# Minibinder mutations against a Stage 0 sporulation protein A homolog

Target, Stage 0 sporulation protein A homolog from Bacillota (possibly one domain): MVVVRIAVIDDEKGILLSVSLFLELEGHTPLTFSSPLEALKSINGENVDLIILDMRMPEMNGERVANLLKANPETRNIPLILFSAHESLPEVAERVGAQGILEKPFHFEKLNDLINSFLQ

Starting binder: SDLERLLKLVKQYEKLFNFYREALEEYKENIGKDPEAAESFMRQAIMMKEALLKMEKTIERLEKKIEKNGGGKEELKEVKKIMKYYLSQ

The predicted pose of the binder on its target:
């Protein structure tokens, strides 16, 4: 199993903690951000291999965050998985060029399978 | 070491359990008042519970492994006491 550095961007503390602990148990290195602005300042291709991004956050809409990540040369090539409880995820993923989607709540085995698909 | 990993996992388990408990309390506070908030807290609780269950299995496996190797008797006694408390919740 390959160790992956995974940024998790979500304003819900319970989600951040549960996802990060699961990722650690699977041998990965989570980097958690409750602020999309802090994530945008901190993430680059030298410190993160994969981004998991929540679509609804009060500080900044997740689609806007995704667009900013894809516009930035330092982050545009990092694979992006979208999280949401909303049905429009496939349409948004296509618009922003995201590489995966995951509807909340999800079983962590689905997250694990999706991560492993990017390591191929 | 396995003992260091176990002690770290138990601390993380306790922290997550507290967030899980808080989410359930927020769900109860919002049910019948703010359905969207209640649904959000329930979604959070579901995911935290799944993580807690996976951590419980990992903690149990590490306890047994350490027991077989014969080290950390005092630390194992404390871990078993802590886990018994949380599993009774």
């Amino acid at each position: 199993m390959v160790v992956v550095r995974i940024a998790v961007i979500d304003d819900e503390k319970g989600i951040l903690l549960s996802v990060s602990l699961f990722l650690e148990l699977e041998g990965h290195t989570p980097l958690t951000f409750s602020s999309p602005l802090e994530a945008l300042k901190s993430i680059n291709g030298e410190n993160v291999d994969l981004i998991i991004l929540d679509m609804r956050m009060p500080e900044m809409n997740g689609e806007r965050v995704a667009n900013l990540l894809k516009a930035n040369p330092e982050t545009r090539n990092i694979p992006l998985i979208l999280f949401s409880a909303h049905e429009s995820l496939p349409e948004v993923a296509e618009r922003v060029g995201a590489q995966g989607i995951l509807e909340k709540p999800f079983h962590f085995e689905k997250l694990n399978d999706l991560i492993n698909s990017f390591l191929q | 070491s396995d003992l260091e990993r176990l002690l770290k996992l138990v601390k993380q388990y306790e922290k997550l359990f507290n967030f899980y408990r808080e989410a359930l309390e927020e769900y109860k506070e919002n049910i019948g008042k703010d359905p969207e908030a209640a649904e959000s807290f329930m979604r959070q609780a579901i995911m935290m519970k799944e993580a807690l269950l996976k951590m419980e299995k990992t903690i149990e496996r590490l306890e047994k492994k350490i027991e077989k190797n014969g080290g950390g008797k005092e630390e194992l006694k404390e871990v078993k006491k802590i886990m018994k408390y949380y599993l009774s919740q």

All structures and effects on binding were computed, not measured.

## 1. Positions 46 and 50

Introducing I to N at position 46 and E to K at position 50 sharply lowered the binder's predicted affinity. No reliable pose emerged. Binder I46 had touched target P105, while E50 had hydrogen-bonded to target H107 and the F108 backbone. Lost nonpolar contact or reversed charge could have been responsible.

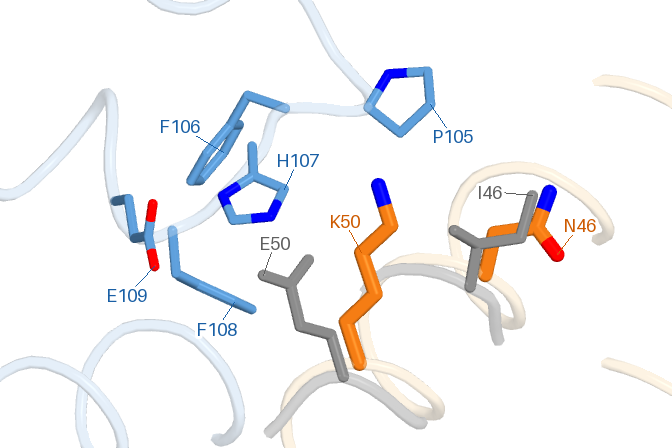
I to N at 46 and E to K at 50 near target P105, H107 and F108, with old side chains gray, new ones orange and target residues blue. Throughout, dashed lines are the polar contacts of just the one model drawn; the text follows the consensus of the predictions, so the two can differ.

## 2. Positions 19 and 58

F to W at position 19 with T to S at position 58 was computed to be affinity-reducing. Binder W19 kept target K13 and L17 and added G14, but the smaller S58 only grazed target L25. Thinner coverage of that leucine may have outweighed the larger ring.

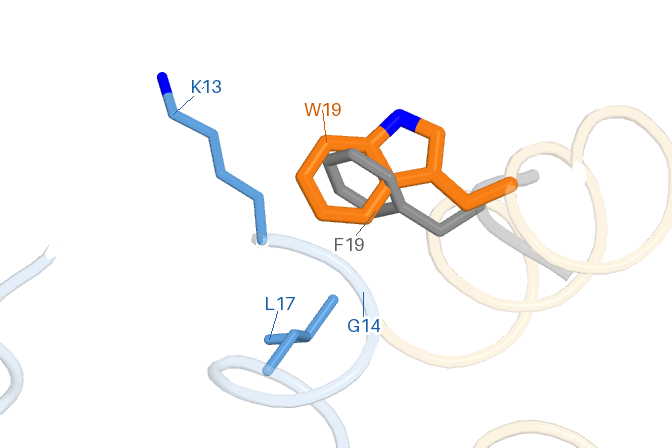
F to W at 19 beside target K13, G14 and L17.

## 3. Position 54

The K to F variant at position 54 was predicted to bind about as tightly as the parent sequence, and was not kept. It retained target F22 and traded a salt bridge with E26 for contact with L25, apparently an even exchange.

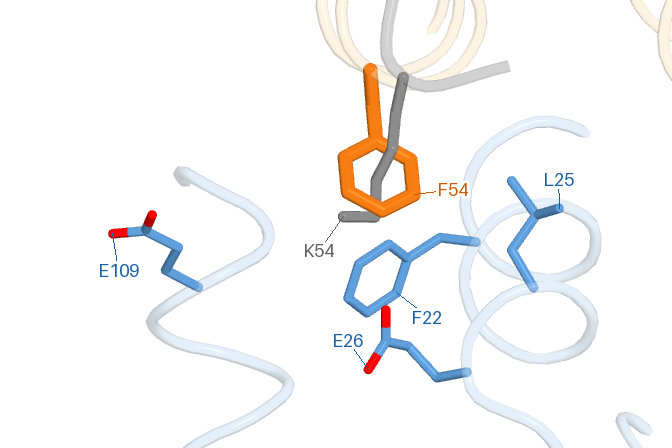
K to F at 54 among target F22, L25 and E26.

## 4. Position 47

With M to L at position 47, modelled binding strength shrank greatly. Leucine still met target I15, F106 and F108 but lost K104 and P105, and binder Q12 and S40 lost hydrogen bonds. Both side chains are hydrophobic, so shape probably mattered.

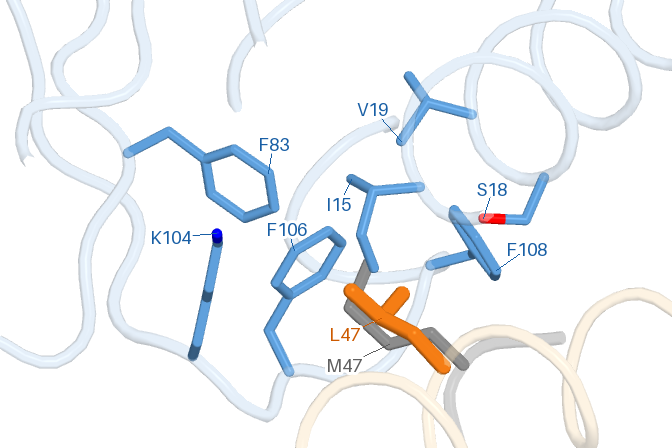
M to L at 47 among target I15, K104, F106 and F108.

## 5. Position 51

Judged against the parent sequence, A to K at position 51 gave a far looser predicted hold. The complex could not be placed with confidence. Alanine had rested against target S18 and F108, where burying a charge would likely be costly.

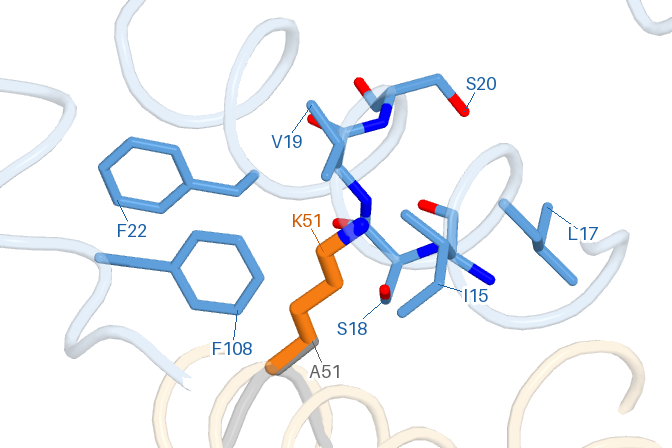
A to K at 51, overlaid on the parent's pose near target S18, F22 and F108.

## 6. Position 40

Introducing S to N at position 40 raised predicted affinity, and the mutation was carried forward. Both residues hydrogen-bonded to target E12. Elsewhere, binder F19 gained target G14, while M47 lost F108 and Q12 lost its bond to target E24. These contacts did not clearly explain the gain.

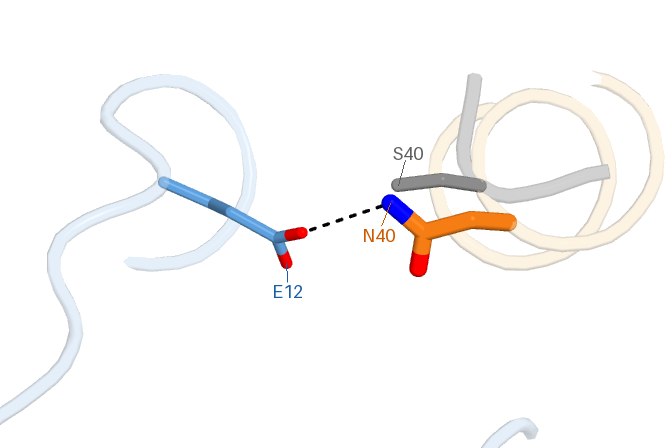
S to N at 40 beside target E12.

## 7. Positions 47 and 50

M to I at position 47 with E to D at position 50 was computed to be affinity-enhancing, and both joined the parent sequence. Binder I47 regained target F108 and, unlike leucine, kept K104 and P105, suggesting that its branching fitted better. D50 preserved the hydrogen bond to the target F108 backbone, despite lying near the like-charged E109. Binder K54 left target E26 and met F108. Neither mutation could be credited alone.

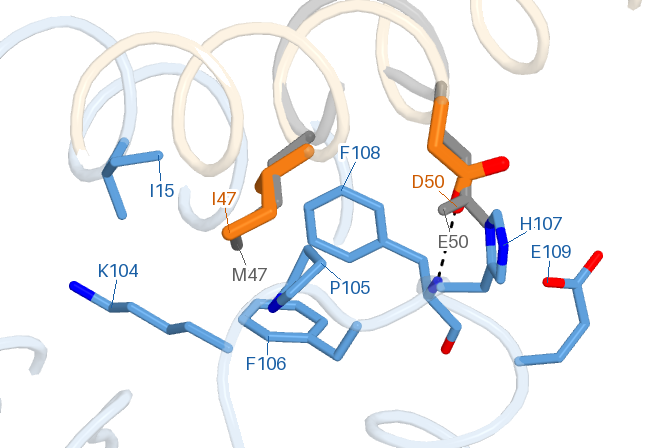
M to I at 47 and E to D at 50 against target I15 and K104 through E109.

## 8. Positions 16 and 19

The variant with L to F at position 16 and F to Y at position 19 was predicted to bind far less tightly than the parent sequence. It yielded no dependable pose. Binder L16 had lain against target L17, S18 and L21, and F19 against K13, G14 and L17. The added bulk may have crowded this target helix.

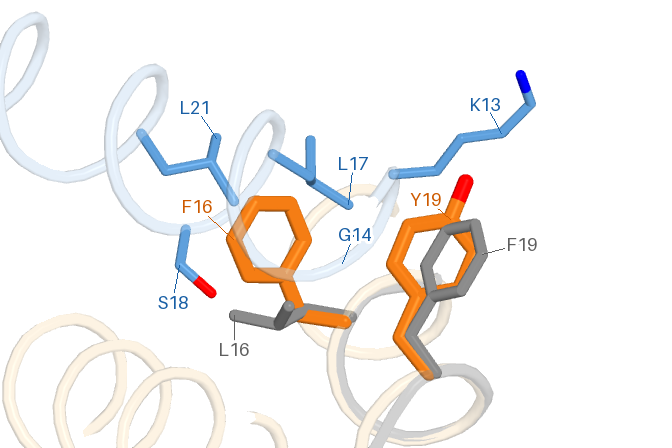
L to F at 16 and F to Y at 19, overlaid on the parent's pose along target K13, G14, L17, S18 and L21.

## 9. Positions 5 and 50

With R to E at position 5 and D to N at position 50, modelled binding strength fell steeply. The binder's placement became uncertain. Its R5 had only brushed target L25, whereas D50 had bonded to the F108 backbone. That made losing the carboxylate the likelier cause, though the charge reversal could have contributed.

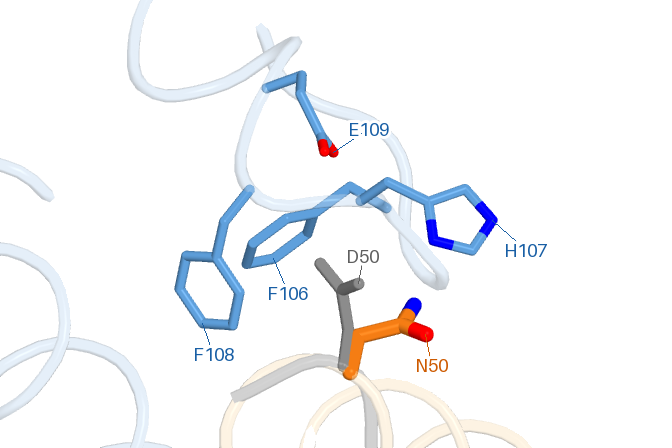
D to N at 50, overlaid on the parent's pose near target H107, F108 and E109.

## 10. Positions 19 and 43

F to L at position 19 with R to Y at position 43 left the predicted hold roughly unchanged, and neither was retained. Binder L19 kept only target G14, while Y43 covered target A85, K104 and P105 as arginine had. Position 43 seemed not to require a charge, although opposing effects could have cancelled.

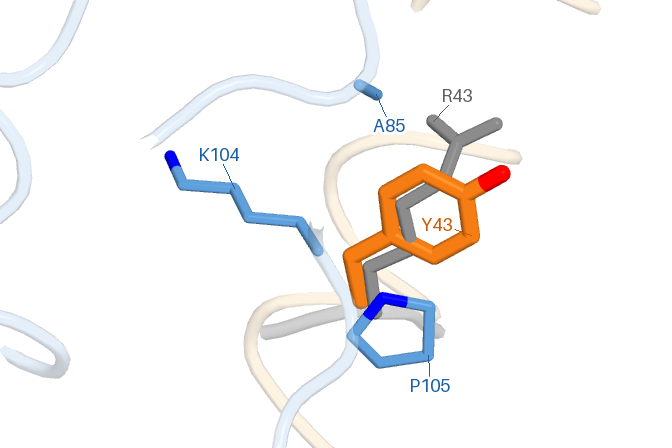
R to Y at 43 against target A85, K104 and P105.

## 11. Positions 46 and 54

Introducing I to L at position 46 and K to E at position 54 greatly lowered predicted affinity. Binder L46 still touched target P105. E54 kept target F22 but lost F108 and the salt bridge that lysine by then made with E109. An acid near that glutamate was plausibly repelled.

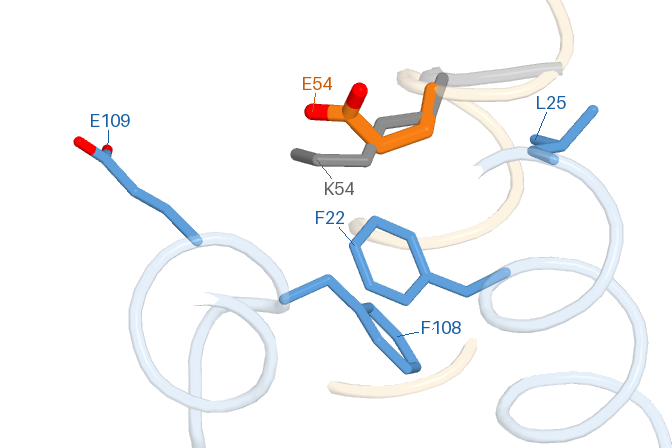
K to E at 54 near target F22, F108 and E109.

## 12. Positions 15 and 46

K to R at position 15 with I to L at position 46 was computed to be affinity-reducing. The new residues kept their target partners, L17 and P105 respectively. However, binder N40 lost its bond to target E12, and K54 slipped off F22 and F108. L46 appeared in both this setback and the previous one, but was never tested alone.

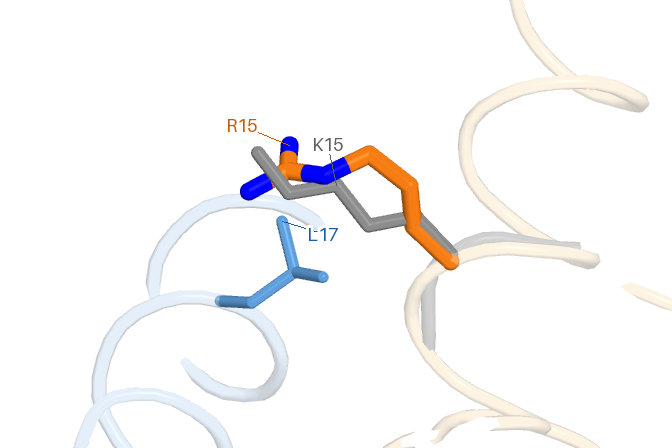
K to R at 15 beside target L17.

## 13. Positions 51 and 54

The variant with A to M at position 51 and K to I at position 54 was predicted to bind more tightly, and became the parent sequence. Binder M51 extended beyond target S18 and F108 to L21, F22 and L25. I54 kept F22 and F108 without the salt bridge, and binder D50 gained a hydrogen bond to target H107. Together, the mutations probably filled this hydrophobic patch better, although binder L16 lost S18 and L21, and T58 lost L25.

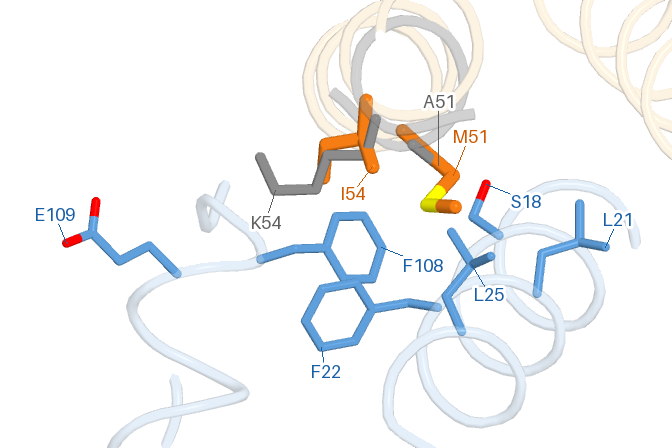
A to M at 51 and K to I at 54 among target S18, L21, F22, L25 and F108.

## 14. Position 16

With L to Y at position 16, modelled binding strength dropped sharply. Tyrosine kept target L17, reached L21 and hydrogen-bonded to S18, yet binder Q12, K15 and F19 lost contact with target L21, L17 and K13 respectively. The ring may have pushed the helices apart, consistent with the earlier F16 variant.

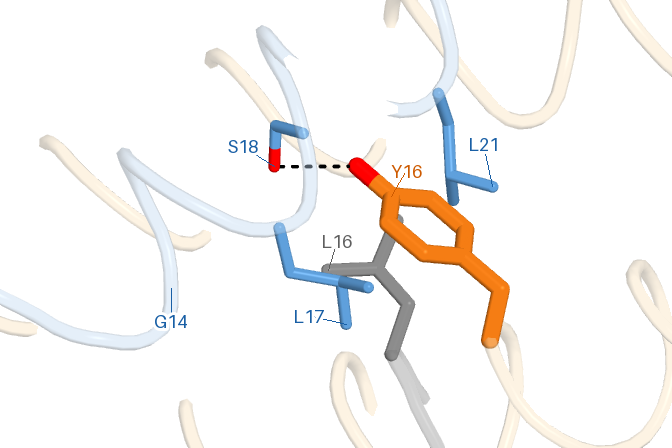
L to Y at 16 against target L17, S18 and L21.

## 15. Position 36

Judged against the parent sequence, E to D at position 36 made the predicted hold neither firmer nor looser, so E36 stayed. The shorter acid lost the salt bridge to target R56 and found no stable replacement, suggesting that the bridge contributed little.

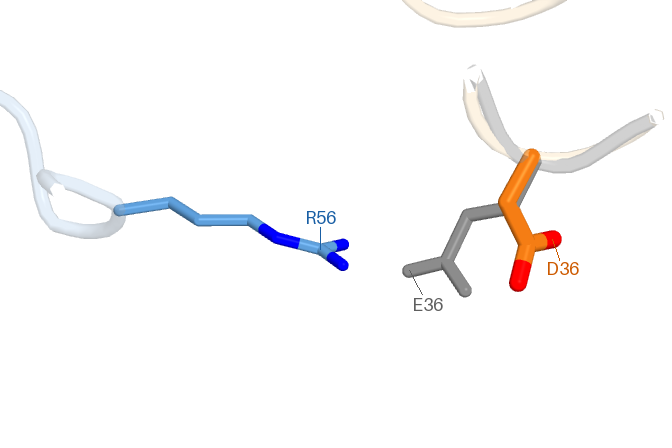
E to D at 36 near target R56.

## 16. Positions 50 and 51

Introducing D to E at position 50 and M to V at position 51 lowered predicted affinity. Binder E50 kept the target F108 backbone bond but lost the bond to H107. V51 touched only target S18 and F108, and binder I54 lost F108. Valine was probably too short for the patch, though its effect was not isolated.

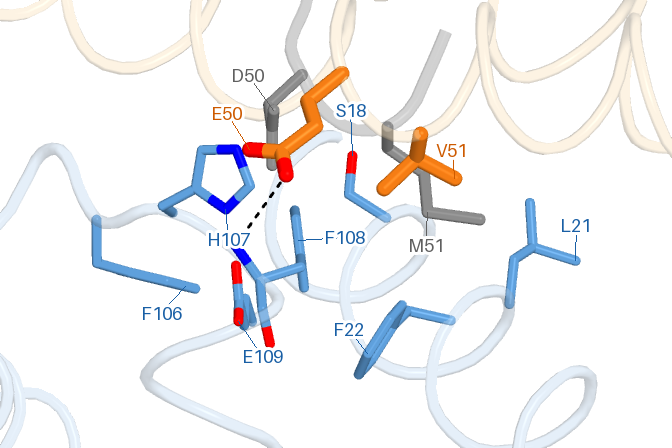
D to E at 50 and M to V at 51 near target S18, L21, F22, H107 and F108.

## What the predictions favored

The best design came from trial 13 and carried N40, I47, D50, M51 and I54. Its interface was confidently modelled, with predicted binding far stronger than at the start.

Final binder: SDLERLLKLVKQYEKLFNFYREALEEYKENIGKDPEAAENFMRQAIIMKDMLLIMEKTIERLEKKIEKNGGGKEELKEVKKIMKYYLSQ

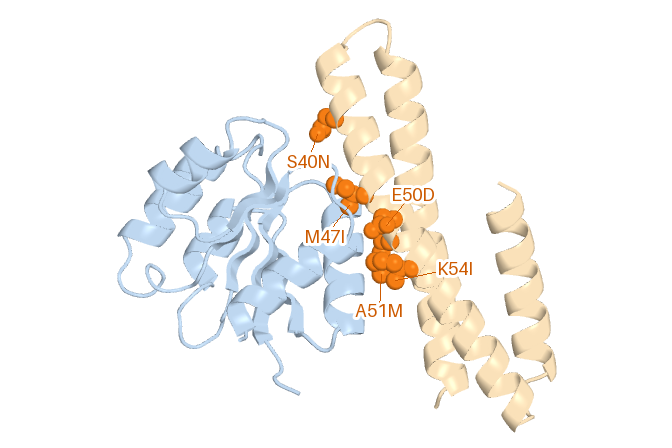
The final complex, with the target pale blue, the binder pale orange and side chains that differ from the start as orange spheres.

The predictions favored a hydrophobic center on the binder's second helix: isoleucine at 47 against target I15 and K104 to F106, a long nonpolar residue at 51 reaching L21, F22, L25 and F108, and a nonpolar residue at 54 beside F22. Around it, they favored an acid at 50 bonding to the target F108 backbone, asparagine at 40 facing target E12, and keeping binder I46 on target P105 and L16 and F19 along target L17. Binder positions 36 and 43 appeared more tolerant.

They disfavored leucine at 47, lysine at 51 and aromatic rings at 16. On evidence from paired mutations only, they also argued against replacing I46, removing the acid at 50 or placing one at 54.